# Reading an antibody interface with ribosomal protein L7Ae/L30e/S12e/Gadd45

A lone methionine sits on a strand in this binding site, among lysines, leucines and acidic residues. The target is ribosomal protein L7Ae/L30e/S12e/Gadd45 from Bacillota, possibly one domain of it, and the binder is an antibody Fv. All structures and binding effects here are model predictions, so experiments might show something different.

Target sequence: MSLSKLKKASQTAIGVNESLKAVEEGAAKMVFIAQDADDHIVEPLKQKCNELQLDIKYVTTMKELGQAAGIEVNATSACIID

Starting design: VH: QVQLQESGPGLVKPSETLSLTCTVSGFPVDLGVWHWVRQAPGKGLEWLGVIYLTGRTLYNTPFTSRLTISVDTSKNQFSLKLSSVTAADTAVYYCARGANGYLSHWGQGTLVTVSS VL: EIVLTQSPDFQSVTPKEKVTITCRASQSDILSIHWYQQKPDQSPKLLIKHEDELVSGIPSRFSGSGSGTDFTLTINSLEAEDAATYYCQQDKYGPVTFGQGTKLEIK

Computed backbone of the complex, before any changes:
Amino acid sequence: MSLSKLKKASQTAIGVNESLKAVEEGAAKMVFIAQDADDHIVEPLKQKCNELQLDIKYVTTMKELGQAAGIEVNATSACIID
Amino acid sequence: QVQLQESGPGLVKPSETLSLTCTVSGFPVDLGVWHWVRQAPGKGLEWLGVIYLTGRTLYNTPFTSRLTISVDTSKNQFSLKLSSVTAADTAVYYCARGANGYLSHWGQGTLVTVSS
Amino acid sequence: EIVLTQSPDFQSVTPKEKVTITCRASQSDILSIHWYQQKPDQSPKLLIKHEDELVSGIPSRFSGSGSGTDFTLTINSLEAEDAATYYCQQDKYGPVTFGQGTKLEIK
């Protein structure tokens, strides 16, 4: 369900740095984090979402998340933005 | 335990500016996304606009020329100004906190009547 | 603009019955549907987020479902306190819109 929304989204941020910028701006509507991503890579994004009281949608693998985001590489995180 | 409370005049004359303040408790106003929604008596909910963490705003199309939403971090408040009001602007006005596309917390609402 | 059309506009219901309220979007490219309850003289309260995610503290008799353009709010075994107006809400790239509301009254 949630990954299909990412596949259909016209504006996304992909990867931790871009996702974090979108979250810090307040533009993120859905935030996705891959469960097999390295913890230290995704931890800053997790902490910012918790601080802002935003939900995180967890995705089993970086491969699934990358495919849903429409890229040919793995993704540690992504978000749907305005 | 985020709480929101609207305040402002309950009566505004036509052609004047409607001005409301939302006081936020339990959460820093500069870390939230804040909306205004109104409801004319006996009618449904009408979204007015939003202000984001960066200060960027987005207004519902009919209101783009009349509406201003702003934040005052020193008072932990955000506000609404709606200029050139008419009787059609009579409504209960709600402030709300946005999260993930939905409105998670709402104020209790304040009725504003536009009448001469 | 995305229009949300709810059905029915009004329903008089008997306690303990199952109630289904529908929300139809004018376009299939919406991001999410959320549901709110508004009791008389009160502010709206969020019930369901993202189609089917029940908000903490909301009774389990409330549930949501749907995809594409057709979404439902279900109240399983209605209670008297559920008399209220219910609104669906969409979000897509900025503007928020609400359905026109469905008023439930108890027989």

HC and LC mark the binder's heavy and light chains, each numbered sequentially. Residues without a chain label belong to the target. Each variant is built on and compared with the template, the best design so far.

## The strand face and its charged border

What happens with HC N100I + LC E53R? The variant ranks far worse. In the template, HC N100 in CDR-H3 rests against target L54, and LC E53 in CDR-L2 forms a salt bridge with K57. The variant cannot be placed reliably. Arginine may repel K57, but the two effects cannot be separated.

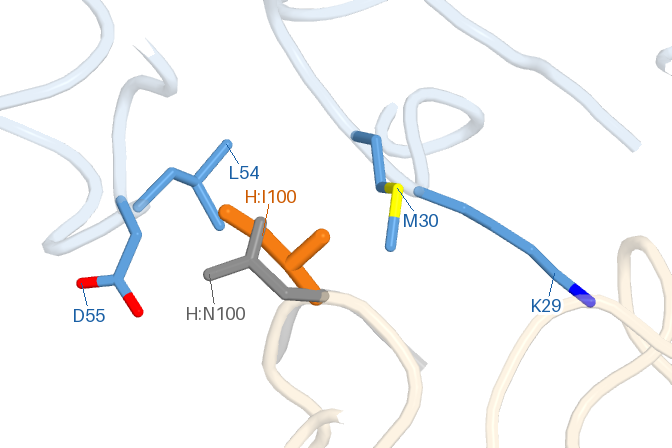
HC N100I is overlaid on the template's pose, with the old side chain gray, the new one orange and target K29, M30, L54 and D55 blue. Throughout, dashed lines are the polar contacts of just the one model drawn; a bond that most other predictions lack is treated as absent in the text.

How does HC T54N + LC S32K fare? Predicted binding is greatly reduced. HC T54 in CDR-H2 originally touches E25, while LC S32 in CDR-L1 hydrogen-bonds to K5. No dependable complex emerges, so repulsion between the new lysine and K5 is only a plausible explanation.

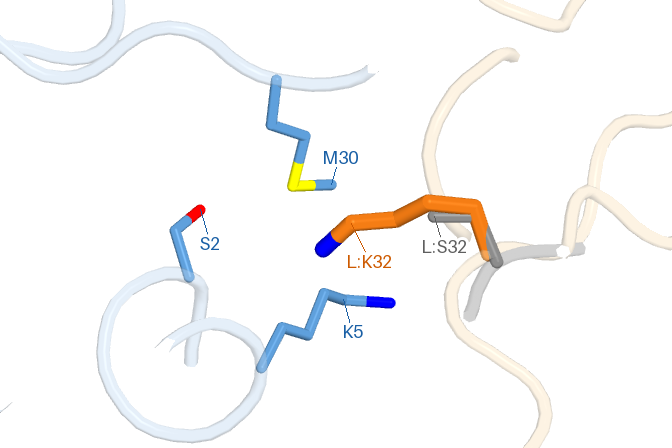
LC S32K is overlaid on the template's pose beside target S2, K5 and M30.

What about HC R56Y + HC N100L? This pair ranks far better and becomes the template. Where asparagine met only L54, HC L100 reaches A28, K29 and L54, suggesting that leucine suits their nonpolar atoms, including the lysine's hydrocarbon stem. HC Y56 gives up the arginine's salt bridge with E25 and finds no steady partner.

Elsewhere, LC D91 gains a salt bridge with K29 and LC K92 gains one with D82, while some HC contacts with L52, Q53 and D82 disappear. This comparison alone cannot credit either mutation.

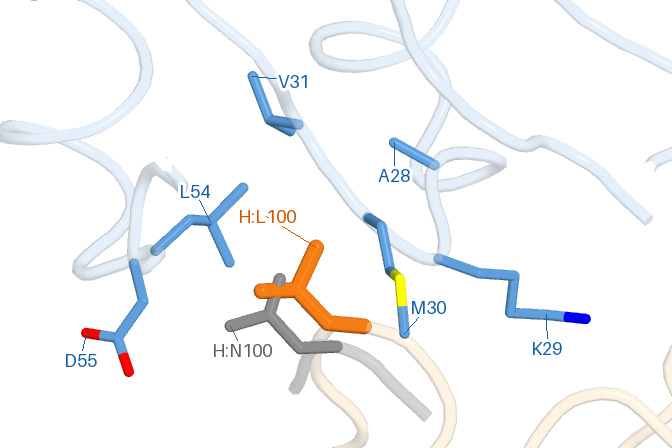
HC N100L is shown with target A28, K29, M30, V31, L54 and D55.

Does shortening an acid in CDR-L2 matter, as in LC E51D? Predicted binding is improved, and the mutation is carried forward. Both acids pair with K5 on a target helix. With aspartate, LC H50 gains a hydrogen bond to the K29 backbone and LC S32 loses its bond to K5. The shorter side chain may let the loop settle more comfortably while keeping the charge pair.

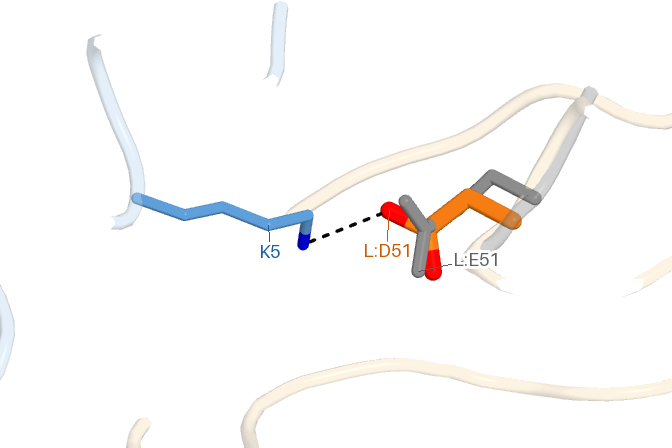
LC E51D is shown with target K5.

## CDR-H3 and the patch around target L54

What does restoring asparagine with HC L100N do? It is computed to be strongly unfavorable. Leucine in this template covers A28, K29, L54 and D55, whereas asparagine retains only L54 and D55. New hydrogen bonds to D55, from HC N100 and HC Y102, do not compensate, and LC H50 loses its bond to K29. This single mutation isolates the leucine's value, which probably comes from broader nonpolar contact.

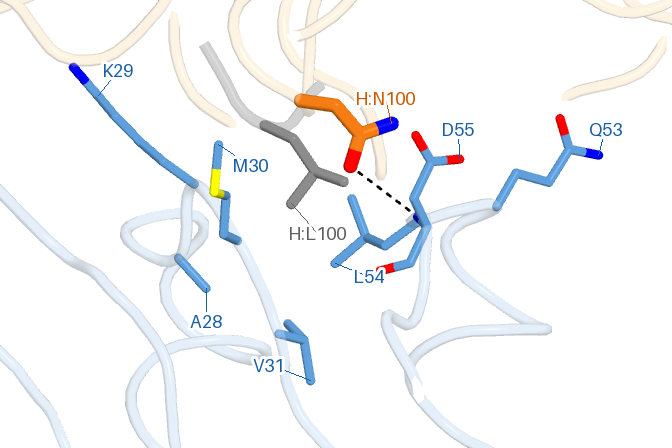
HC L100N is shown with target residues including A28, K29, L54 and D55.

How does a smaller hydrophobic residue compare, in HC L100V? It ranks far worse. The leucine's contacts from A28 to D55 give way to a complex too uncertain to interpret. Valine is shorter and branches next to the backbone, so reach and shape probably matter alongside hydrophobicity.

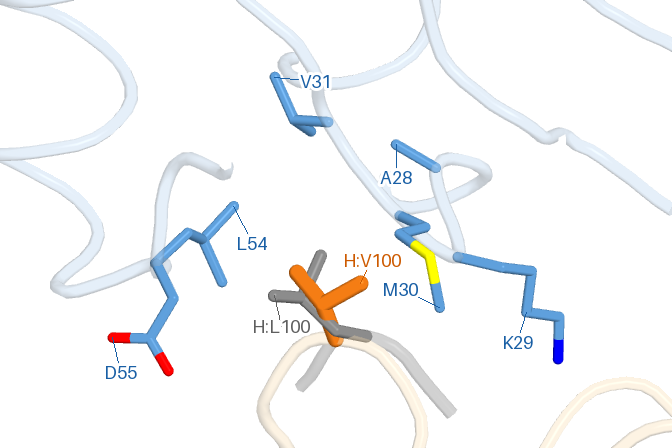
HC L100V appears beside target A28, K29, M30, V31, L54 and D55.

And HC L100I + LC L31N? The pair is predicted to be highly deleterious, with no trustworthy binding geometry. Isoleucine matches leucine in size but branches like valine, which may fit poorly. Meanwhile, a polar amide replaces LC L31, which lay against K5, K29 and I80. Either mutation could be responsible.

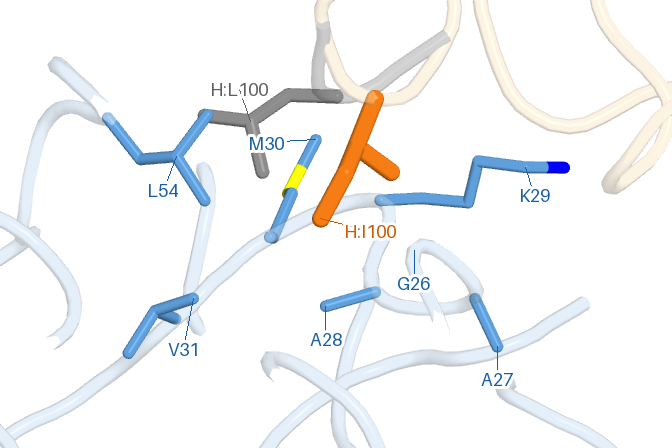
HC L100I is overlaid on the template's pose near target A28, K29, M30 and L54.

## The HC loops along the target's helix ends

Where does HC F27L + LC D51E rank? Far worse than the template. The HC F27 ring in CDR-H1 lies against L52 and Q53, while leucine only grazes target E51 and Q53. LC E51 keeps the K5 salt bridge but undoes the earlier favorable shortening. That reversal probably explains part of the drop, and losing the broad aromatic surface may add to it.

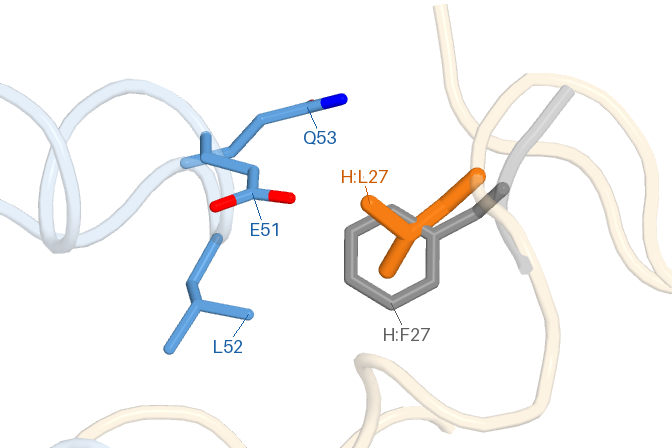
HC F27L is shown with target E51, L52 and Q53.

What follows from exchanging basic residues in CDR-H3 with HC R97K? Predicted binding is essentially unchanged, and the template stays. Arginine hydrogen-bonds to the L52 backbone, whereas lysine merely brushes that residue. The bond therefore seems to contribute little.

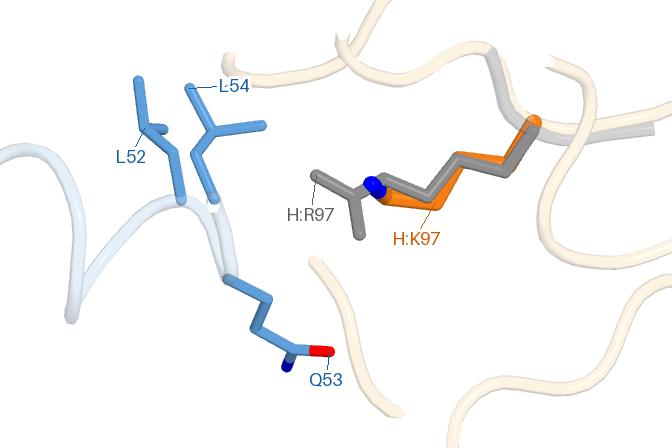
HC R97K appears with target L52, Q53 and L54.

Does HC Y52R in CDR-H2 make a difference? It is predicted to be neutral and is not adopted. Tyrosine rests on G26, and arginine shifts to neighboring A27, apparently trading one modest contact for another.

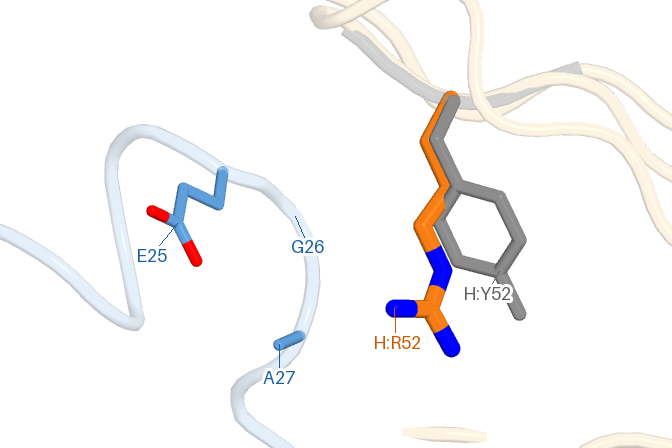
HC Y52R is shown beside target E25, G26 and A27.

What if HC D30S removes a charge from CDR-H1? The variant ranks about the same, so aspartate stays. Neither side chain makes a lasting contact with the target, which fits the lack of effect.

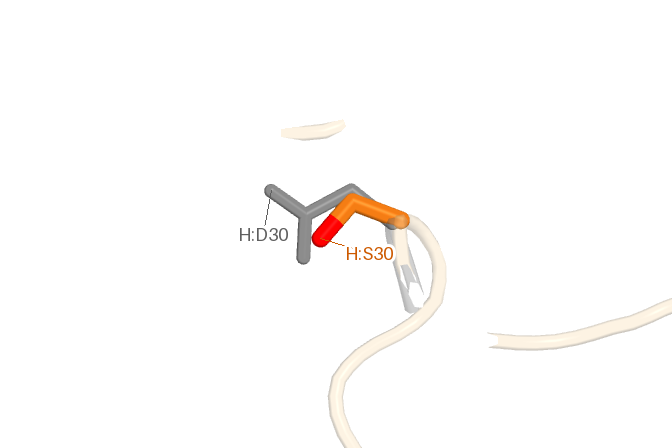
HC D30S is shown with no target residue close enough to draw.

## The LC loops and the turn around target G26

How does the design respond to LC E53Q + LC D91G? Predicted binding is sharply reduced. In the template, LC E53 pairs with K57, and LC D91 in CDR-L3 holds K29 through a salt bridge, packing and a backbone hydrogen bond. The variant has no well-defined placement. Removing the countercharges for both lysines is a likely cause, although glycine may also loosen the loop.

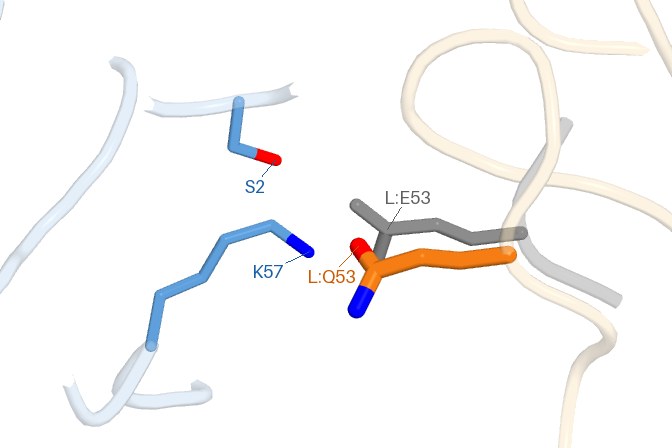
LC E53Q is shown with target S2 and K57.

What comes of HC L53P + LC Y93N? The variant ranks better and becomes the template. HC L53 touched E24 and E25, and proline keeps only E25. LC Y93 lay against D82 and shared a backbone hydrogen bond with it, while asparagine scarcely reaches it. LC L31 now contacts D82, but LC D91 retains only its salt bridge with K29.

These mostly lost contacts do not explain the gain. Proline might steady CDR-H2, though neither mutation is tested alone.

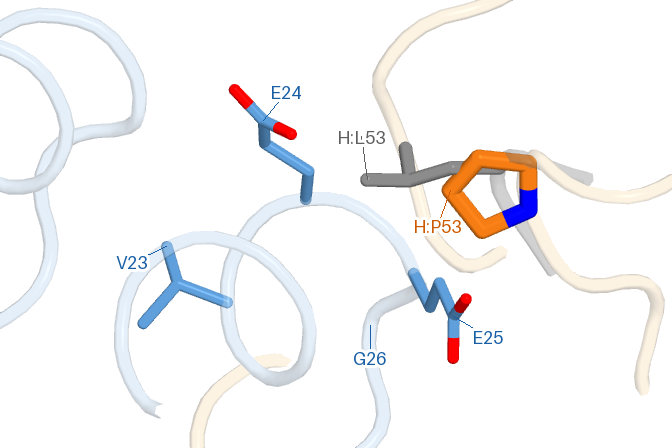
HC L53P appears beside target V23, E24, E25 and G26.

How does HC R97Y + LC L31V compare? It is computed to be unfavorable. Tyrosine preserves the hydrogen bond to the L52 backbone. Valine keeps the backbone bond to K5 and the contact with D82, but no longer packs against K5, K29 or I80. LC K92 also loses its D82 salt bridge, although LC H50 gains contacts with K57. Valine's shorter reach is a reasonable suspect, but the tyrosine may contribute too.

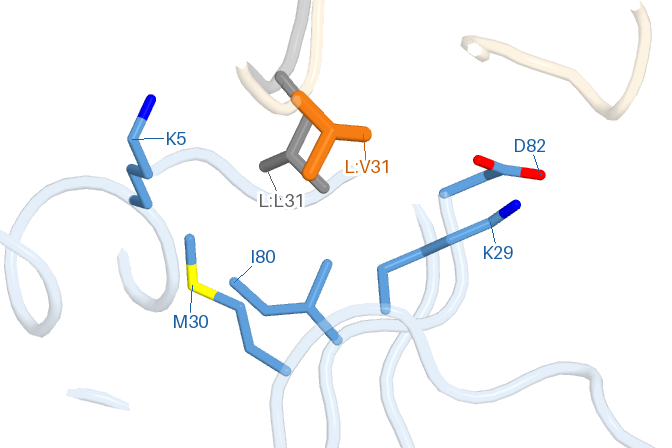
LC L31V is shown with target K5, K29, M30, I80 and D82.

What do larger side chains do in HC L100F + LC S32R? They are predicted to be strongly deleterious, leaving the binder's position uncertain. Phenylalanine may be too bulky for the leucine's patch of A28, K29, L54 and D55. LC S32 only skims K5 and M30, and arginine there could crowd them or repel the lysine.

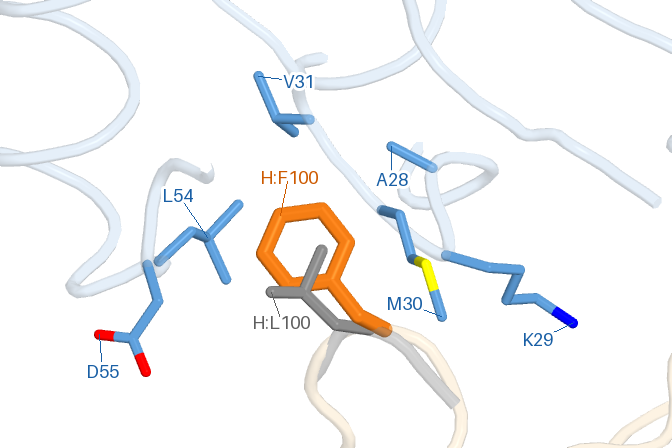
HC L100F is overlaid on the template's pose near target A28, K29, L54 and D55.

What is the effect of HC V33N + HC P53D? The variant ranks far worse. In the template, HC V33 sits against G26 and HC P53 against E25, but no reliable arrangement is found for their replacements. Aspartate may repel E25, and asparagine may bury a polar group without a partner.

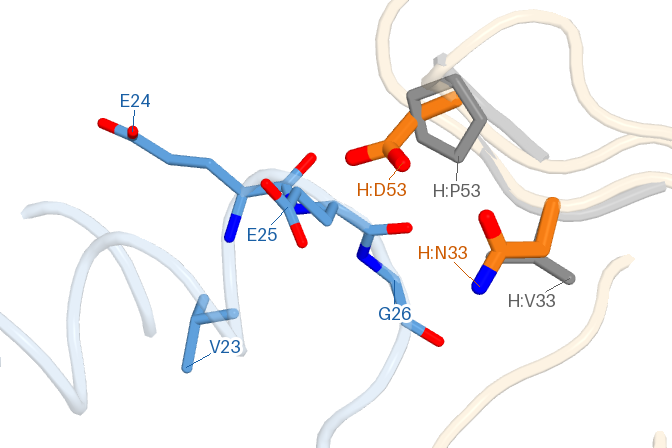
HC V33N + HC P53D is overlaid on the template's pose beside target V23, E24, E25 and G26.

## The whole interface

The best design carries HC L53P + HC R56Y + HC N100L + LC E51D + LC Y93N. It ranks far better than the start, and its interface is predicted with confidence.

Final design: VH: QVQLQESGPGLVKPSETLSLTCTVSGFPVDLGVWHWVRQAPGKGLEWLGVIYPTGYTLYNTPFTSRLTISVDTSKNQFSLKLSSVTAADTAVYYCARGALGYLSHWGQGTLVTVSS VL: EIVLTQSPDFQSVTPKEKVTITCRASQSDILSIHWYQQKPDQSPKLLIKHDDELVSGIPSRFSGSGSGTDFTLTINSLEAEDAATYYCQQDKNGPVTFGQGTKLEIK

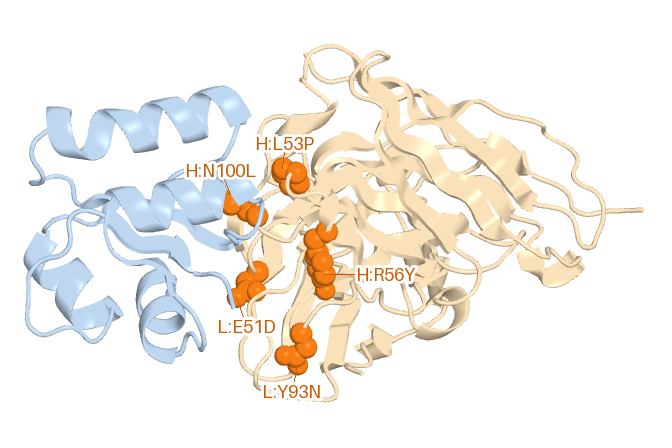
The final complex shows the target in pale blue and the binder in pale orange, with side chains that differ from the start as orange spheres.

The predictions most clearly favor leucine at HC 100, spanning target A28, K29, L54 and D55. Asparagine and valine each rank far worse there, as do paired mutations containing isoleucine or phenylalanine. At LC 51, aspartate is preferred to glutamate as the partner for K5.

Evidence from paired mutations is less direct, but supports an aromatic ring at HC 27 against L52, leucine at LC 31 reaching K29 and I80, and a small nonpolar residue at HC 33 against G26. It also favors acids at LC 53 and LC 91, facing K57 and K29, and HC P53 together with LC N93. LC K49 and LC K92 complete the modelled charge pattern opposite D55 and D82, although neither is varied.

HC 30, HC 52 and HC 97 each tolerate the single mutation tried. The predictions argue against trimming the main hydrophobic side chains and, more tentatively, against placing a long basic residue at LC 32 beside K5 or an acid at HC 53 beside E25.